User: The target is a minor tail protein, with this sequence: MSELAASLERIVTALEAAGVSATTDARNLNPPCAWVTVADVTTPTLCGGYQVRAAVCLIAGDFGSGQSLGALGELLDKAAEVVTFDEPVKPMTVTPPGVGVALPALVITTTT

The starting nanobody, numbered sequentially along its chain, is: EVQLVESGGGLVQAGGSLRLSCVASGITISGRVMAWYRQPPGNERDWVATIGKRAAFYADSVKGRFTVSRDNAKNTLYLQMNSLEPEDTATYYCWDQKENIWGQGTLVTVSS

The two are predicted to dock like this:
């Protein structure tokens, strides 16, 4: 397994330990869950190697307007235990291929 | 510069106990997401335990036998290992999520 892939899988492991279903594969999303992917990659000039920042996309199911915020809050509380927030958490919507509808989400950026 | 240094490994009889230490320098471990991993001979590195901000999480294979903790005054992460089994034989590594840094590892050998 490449170091890039291994670094994302360590975030998945942490999230699952805290009770958040997580995956790096966007085709395997079963909300409520976390989708873990690359936010950016930075190359240090003098030392070589890569510094990876991960995006942890917390995705609620489609439960109606009032319940989506509660589901996102629960996911966020669990994720906050095991994922360091590098930036303010940002809202977004996602349309997973297997689900076919737009779902509410929160994006955490974390260094790994 | 950030360093993690593990110690406390050794040879122990099945059923015995060991406490591993991971002394950190260059970071303050309080409130950080940190973990123990282990690499059995000839195998991949496996997750053992994570200490989050306020709670600890464990792999199913070690639940009830291993305890992760930290001493903020000594800037040290611990892994208390009880009821050791030959399957616990591995090199144990301390890991810090934010810096993505590993220690050099400490070898634990559990004999029958």
């Amino acid at each position: 397994m490449s170091e890039l892939a291994a670094s994302l899988e360590r975030i998945v492991t942490a999230l699952e330990a805290a009770g958040v279903s997580a995956t790096t594969d966007a085709r395997n999303l079963n909300p409520p869950c976390a989708w873990v992917t690359v936010a950016d990659v930075t190359t240090p000039t003098l030392c070589g190697g890569y510094q990876v920042r991960a995006a942890v996309c917390l995705i609620a199911g489609d439960f109606g307007s009032g319940q989506s915020l509660g589901a996102l809050g629960e996911l966020l509380d669990k994720a906050a235990e095991v994922v360091t927030f590098d930036e303010p958490v940002k809202p977004m919507t996602v349309t997973p291929p297997g689900v076919g509808v737009a779902l509410p989400a929160l994006v955490i950026t974390t260094t790994t | 510069e950030v360093q993690l240094v593990e110690s406390g490994g050794g040879l122990v009889q099945a059923g015995g106990s060991l406490r591993l230490s991971c002394v950190a320098s260059g970071i303050t471990i309080s409130g950080r997401v940190m973990a123990w991993y282990r690499q059995p001979p000839g195998n991949e590195r496996d997750w053992v335990a994570t200490i989050g901000k306020r709670a600890a999480f464990y792999a199913d294979s070690v639940k009830g036998r291993f305890t992760v903790s930290r001493d903020n005054a000594k800037n040290t992460l611990y892994l208390q290992m009880n009821s050791l089994e030959p399957e616990d034989t591995a090199t144990y590594y301390c890991w810090d999520q934010k810096e993505n840094i590993w220690g050099q590892g400490t070898l634990v050998t559990v004999s029958s």

Where does it sit?

Reply: It covers a largely helical patch, including target R10, T13, A17, A18, E81 and V82, with loop residues T84 and T112 alongside. All structures and effects here are computed by structure prediction, not measured.

User: Does Q to E at binder position 97 tighten or loosen the complex?

Reply: It loosens the modelled complex. Q97, in CDR3, hydrogen-bonds to the backbone of target V82 and T84. Glutamate lacks the amide's donor group, which may matter, but the mutant cannot be placed reliably.

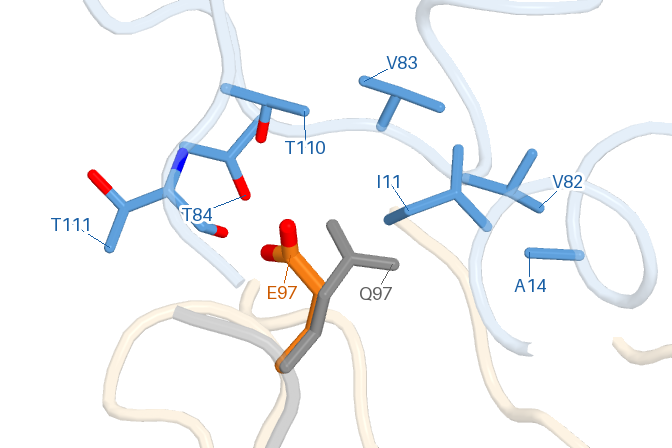
Q to E at position 97, with the old side chain gray, the new orange, and target residues including V82 and T84 blue. Each close-up shows one of several predicted models, with close polar atoms joined by dashes; the text goes by what most predictions agree on, which may be fewer bonds.

User: Is N to Q at position 100 harmful or helpful?

Reply: Very harmful, in the prediction. N100, in CDR3, hydrogen-bonds to target R10 and rests against T112. An extra methylene may push the amide out of position.

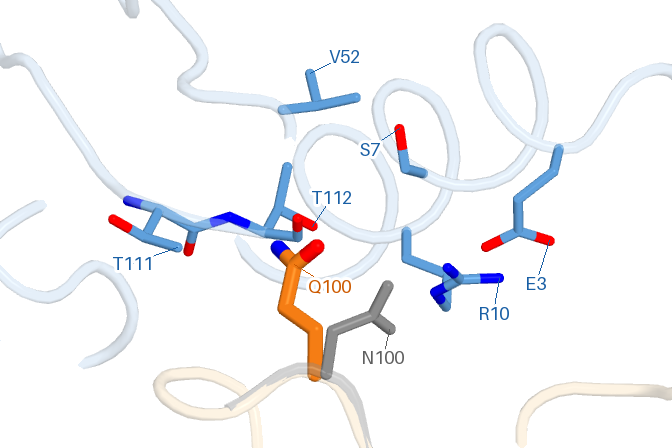
N to Q at position 100, near target R10 and T112.

User: Suppose F to W at position 57 is present. Is the binder poorer?

Reply: Yes, it is predicted to be much poorer. F57, in CDR2, nestles against target A17, A18, E81 and V82, where a double ring may be too bulky.

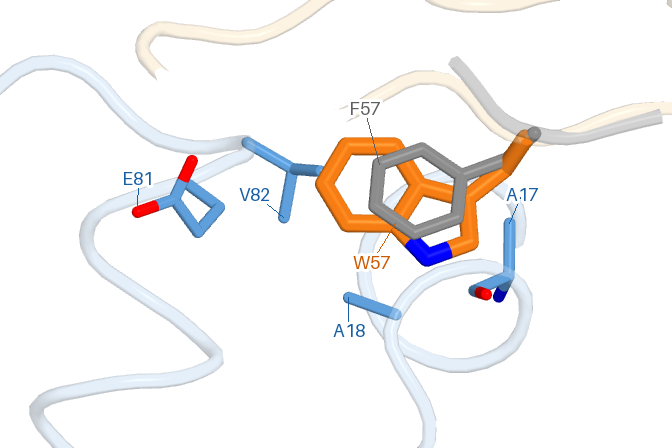
F to W at position 57, with target A17, A18, E81 and V82.

User: Does N to K at position 100 undermine what the design does well?

Reply: Yes, severely, in the model. Lysine would replace the hydrogen bond to target R10 with a nearby positive charge, though glutamine's loss suggests that length also matters.

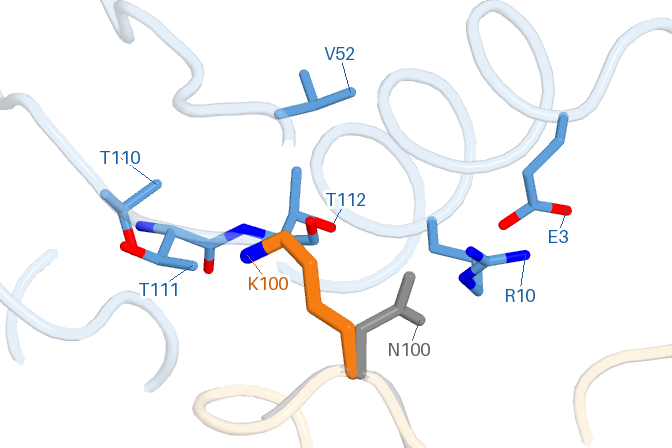
N to K at position 100, near target E3, R10 and T112.

User: Does combining A to V at position 55 with F to K at position 57 lose or gain affinity?

Reply: It loses much predicted affinity. Binder A55 bonds to target E81 through its backbone, which valine could also do. Losing the ring at 57 is a plausible cause, but neither substitution is isolated.

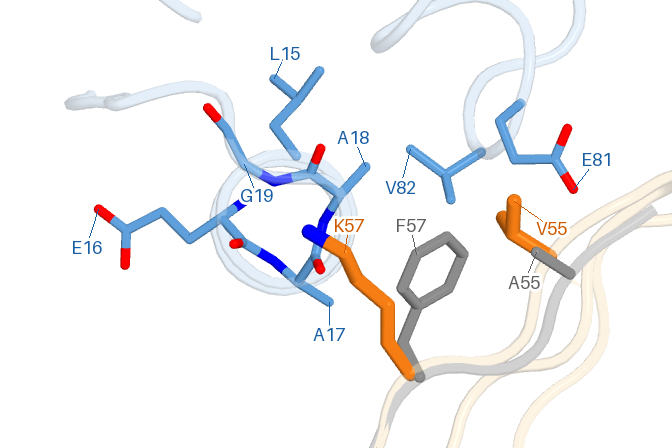
A to V at position 55 and F to K at position 57, near target A17, A18 and E81.

User: Do R to L at position 54, F to H at position 57 and N to R at position 100 tighten or loosen the complex?

Reply: They greatly loosen the modelled complex. Binder R54 bonds through its backbone to target E81. Histidine offers less hydrophobic surface at 57, and arginine at 100 may repel target R10, but their shares are unknown.

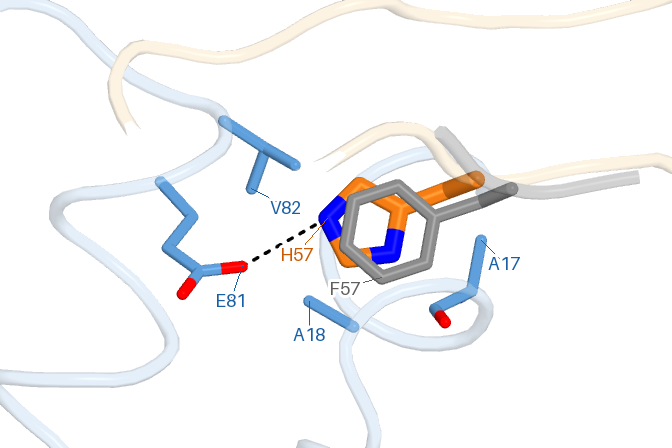
F to H at position 57, with target A17, A18, E81 and V82.

User: Are R to H at position 32 and V to I at position 33 harmful or helpful together?

Reply: Helpful, by prediction, and both carry forward. In CDR1, V33 touches only target V82, whereas I33 reaches E81, V82 and V83. Binder Q97 also gains a hydrogen bond to target T84. The larger side chain may fill space better, but position 32 could contribute despite making no stable contact before or after.

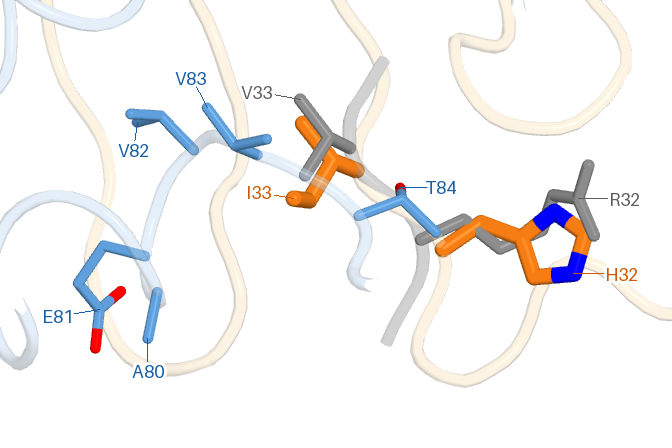
R to H at position 32 and V to I at position 33, with target E81, V82 and V83.

User: Suppose G to N at position 52, K to F at position 53 and Q to T at position 97 are added. Is the binder poorer?

Reply: Yes, far poorer in the model. Binder G52 grazes target E81, while K53 lies against it and makes backbone hydrogen bonds. The substitutions may distort CDR2, and threonine may be too short to reach target V82 and T84.

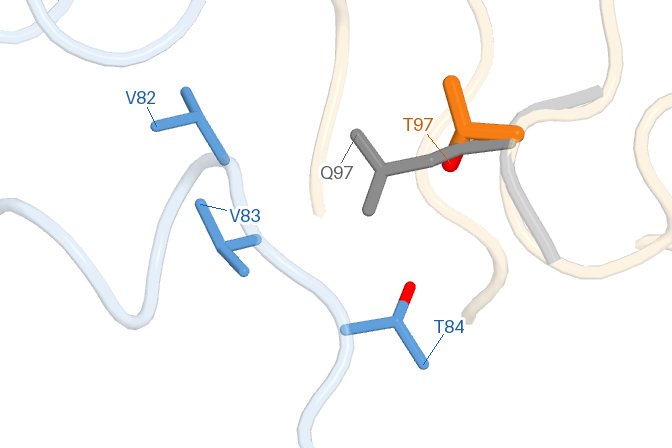
Q to T at position 97, with target V82, V83 and T84.

User: Do K to R at position 53 and F to I at position 57 undermine the best design so far?

Reply: Yes, the predicted loss is large. Arginine keeps the charge beside target E81 but changes shape, and isoleucine lacks the flat ring that covers target A17 and A18. Either could be responsible.

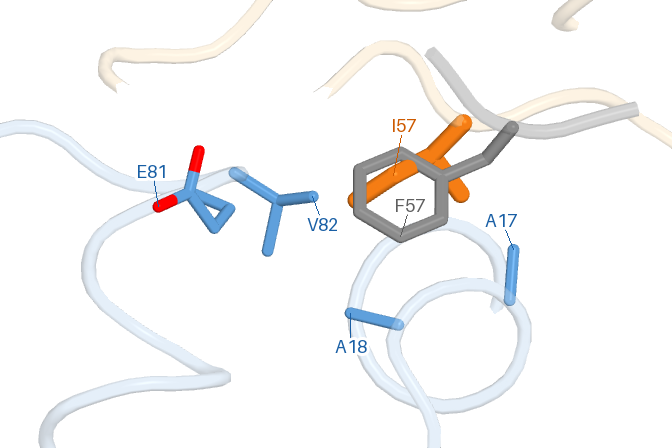
F to I at position 57, with target A17, A18, E81 and V82.

User: Does the mutant with G to S at position 52 and K to R at position 53 lose or gain affinity?

Reply: Its expected affinity falls sharply. This stretch meets target E81 backbone to backbone, so even modest additions may disturb the fit.

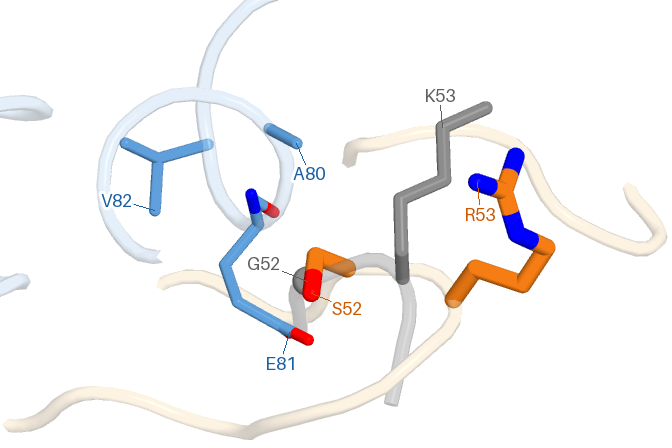
G to S at position 52 and K to R at position 53, with target A80, E81 and V82.

User: Do I to F at position 33, K to R at position 53 and R to E at position 54 tighten or loosen the complex?

Reply: The computed complex is much looser. In the best design so far, R54 forms a salt bridge with target E81, which glutamate would probably repel. Phenylalanine may also crowd target V82 and V83, and the arginine's role cannot be separated.

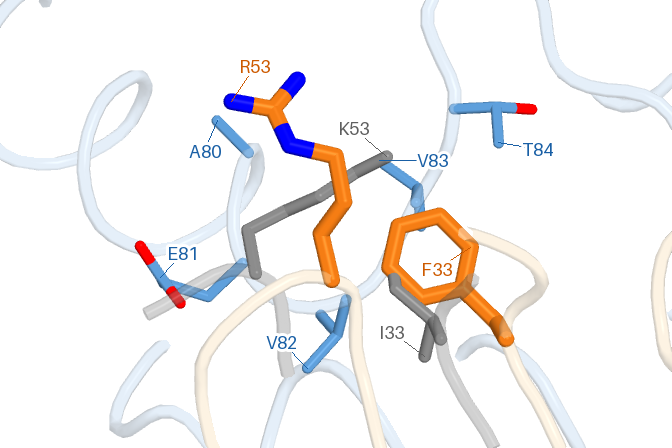
I to F at position 33 and K to R at position 53, with target E81, V82 and V83.

User: Is Q to E at position 97 harmful or helpful with H32 and I33 present?

Reply: Very harmful, by prediction. Here Q97 bonds to target T84 as well as the backbone of V82 and T84, a network glutamate may not sustain in this setting.

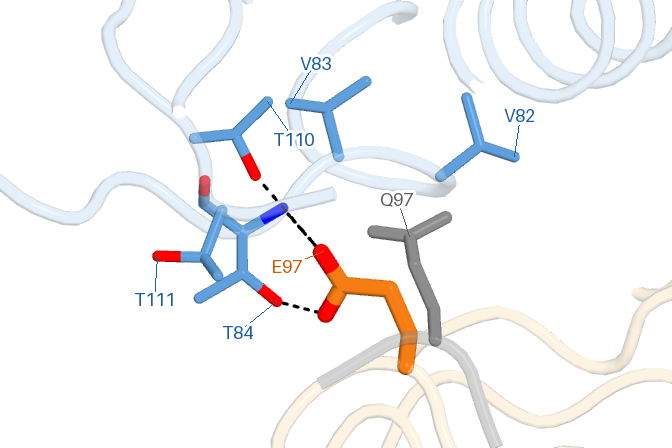
Q to E at position 97, near target V82, T84 and T110.

User: Suppose F to Y at position 57 is present. Is the binder poorer?

Reply: No, it is predicted to be better, and Y57 is kept. The ring retains its contacts with target A17, A18, E81 and V82 and adds a hydrogen bond to E81, presumably through the hydroxyl. That seems to outweigh binder K53 losing one backbone bond to E81.

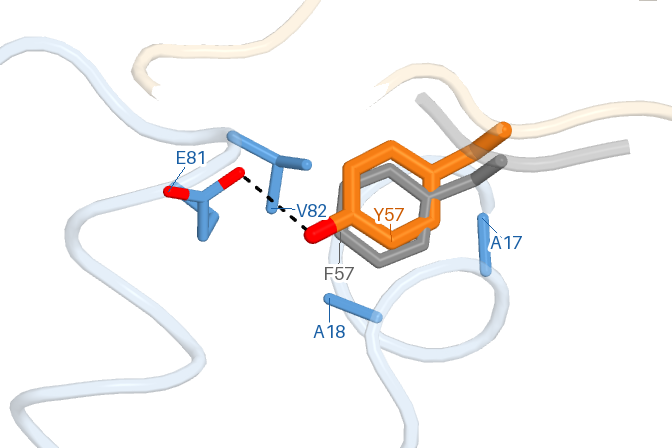
F to Y at position 57, with target A17, A18, E81 and V82.

User: Do R to K at position 54, Q to E at position 97 and E to A at position 99 undermine that design?

Reply: No, they build on it in the model, and all three carry forward. K54 keeps the backbone bond to target E81 and also leans against it. E97 keeps both bonds to target T84 but loses the one to V82, and binder N100 loses a bond to the backbone of target T112. Position 99 makes no lasting contact either way.

These contacts do not explain the gain. Removing the charge at 99 might make a glutamate at 97 tolerable, but no mutant isolates that.

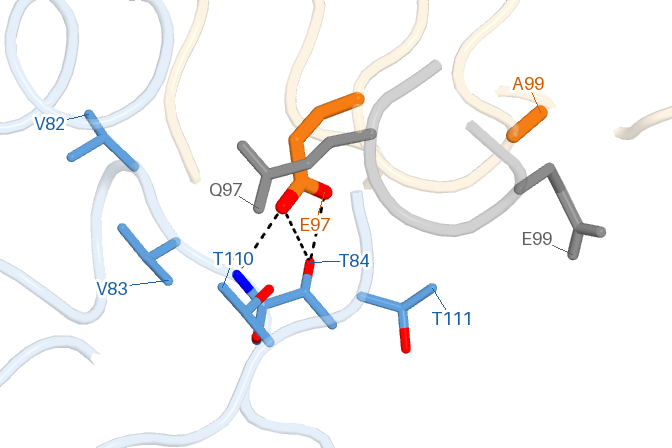
Q to E at position 97 and E to A at position 99, with target V82, T84 and T110.

User: Does E to M at position 97 lose or gain affinity?

Reply: Predicted affinity drops steeply. Methionine's nonpolar side chain probably cannot replace the hydrogen bonds to target T84.

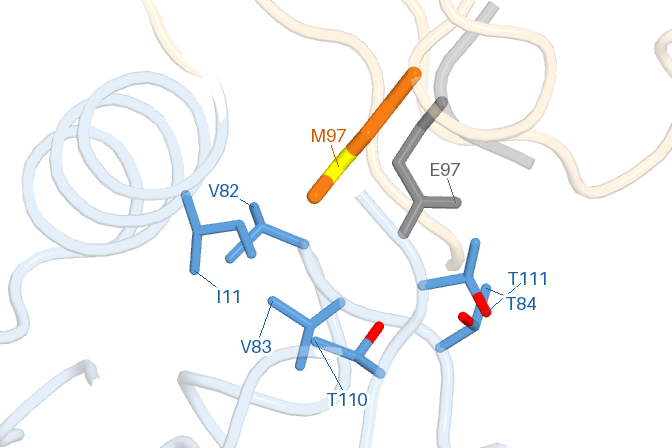
E to M at position 97, near target V82, V83 and T84.

User: Do T to W at position 50 and K to N at position 54 tighten or loosen the complex?

Reply: They loosen it greatly in the model. T50, in CDR2, only brushes target V82, but tryptophan may not fit there. Asparagine also removes a positive charge beside target E81, so either could matter.

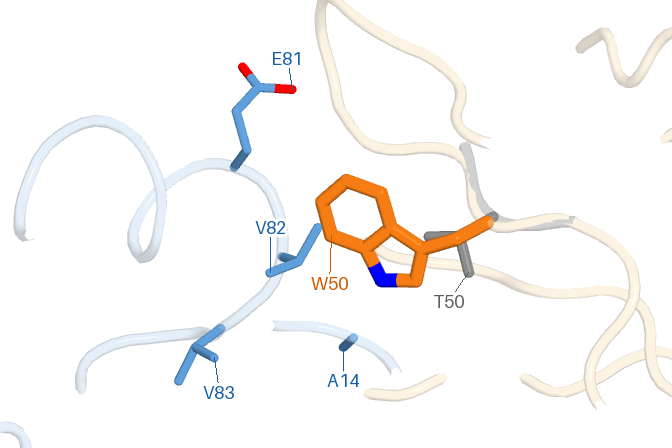
T to W at position 50, near target A14, E81 and V82.

User: Are Y to W at position 57 and E to D at position 97 harmful or helpful?

Reply: Very harmful, as predicted for the pair. Tryptophan adds bulk and lacks the hydroxyl for target E81, while aspartate may fall short of target T84.

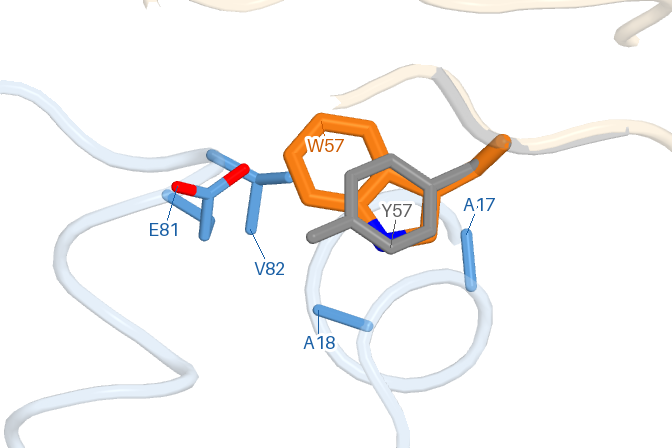
Y to W at position 57, with target A17, A18, E81 and V82.

User: Which design is best overall?

Reply: The one carrying H32, I33, K54, Y57, E97 and A99, which has a confidently modelled interface and is predicted to be far better than the start: EVQLVESGGGLVQAGGSLRLSCVASGITISGHIMAWYRQPPGNERDWVATIGKKAAYYADSVKGRFTVSRDNAKNTLYLQMNSLEPEDTATYYCWDEKANIWGQGTLVTVSS

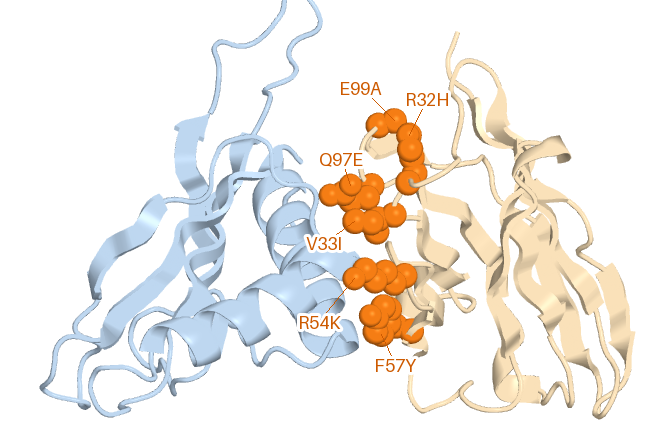
The final complex, with the target pale blue, the binder pale orange and the side chains that differ from the start as orange spheres.

User: What does this target want from a binder?

Reply: The predictions favor a close fit around target E81 and V82: isoleucine at binder position 33, tyrosine at 57, and backbone hydrogen bonds from 53 to 55, with G52 and K53 retained and a positive side chain at 54. Position 97 suits a polar side chain that reaches target T84, either glutamine or, alongside K54 and A99, glutamate. A short asparagine at 100 meets target T112. Binder Y37, W95 and W102 contact target R10, and binder W47 covers target T13 and A17, though no mutant tests these aromatics.

The predictions argue against tryptophan at 57, methionine at 97 and longer side chains at 100. Added bulk at 33, 50, 52 or 53 and a negative charge at 54 also look risky, although that evidence comes only from combined substitutions.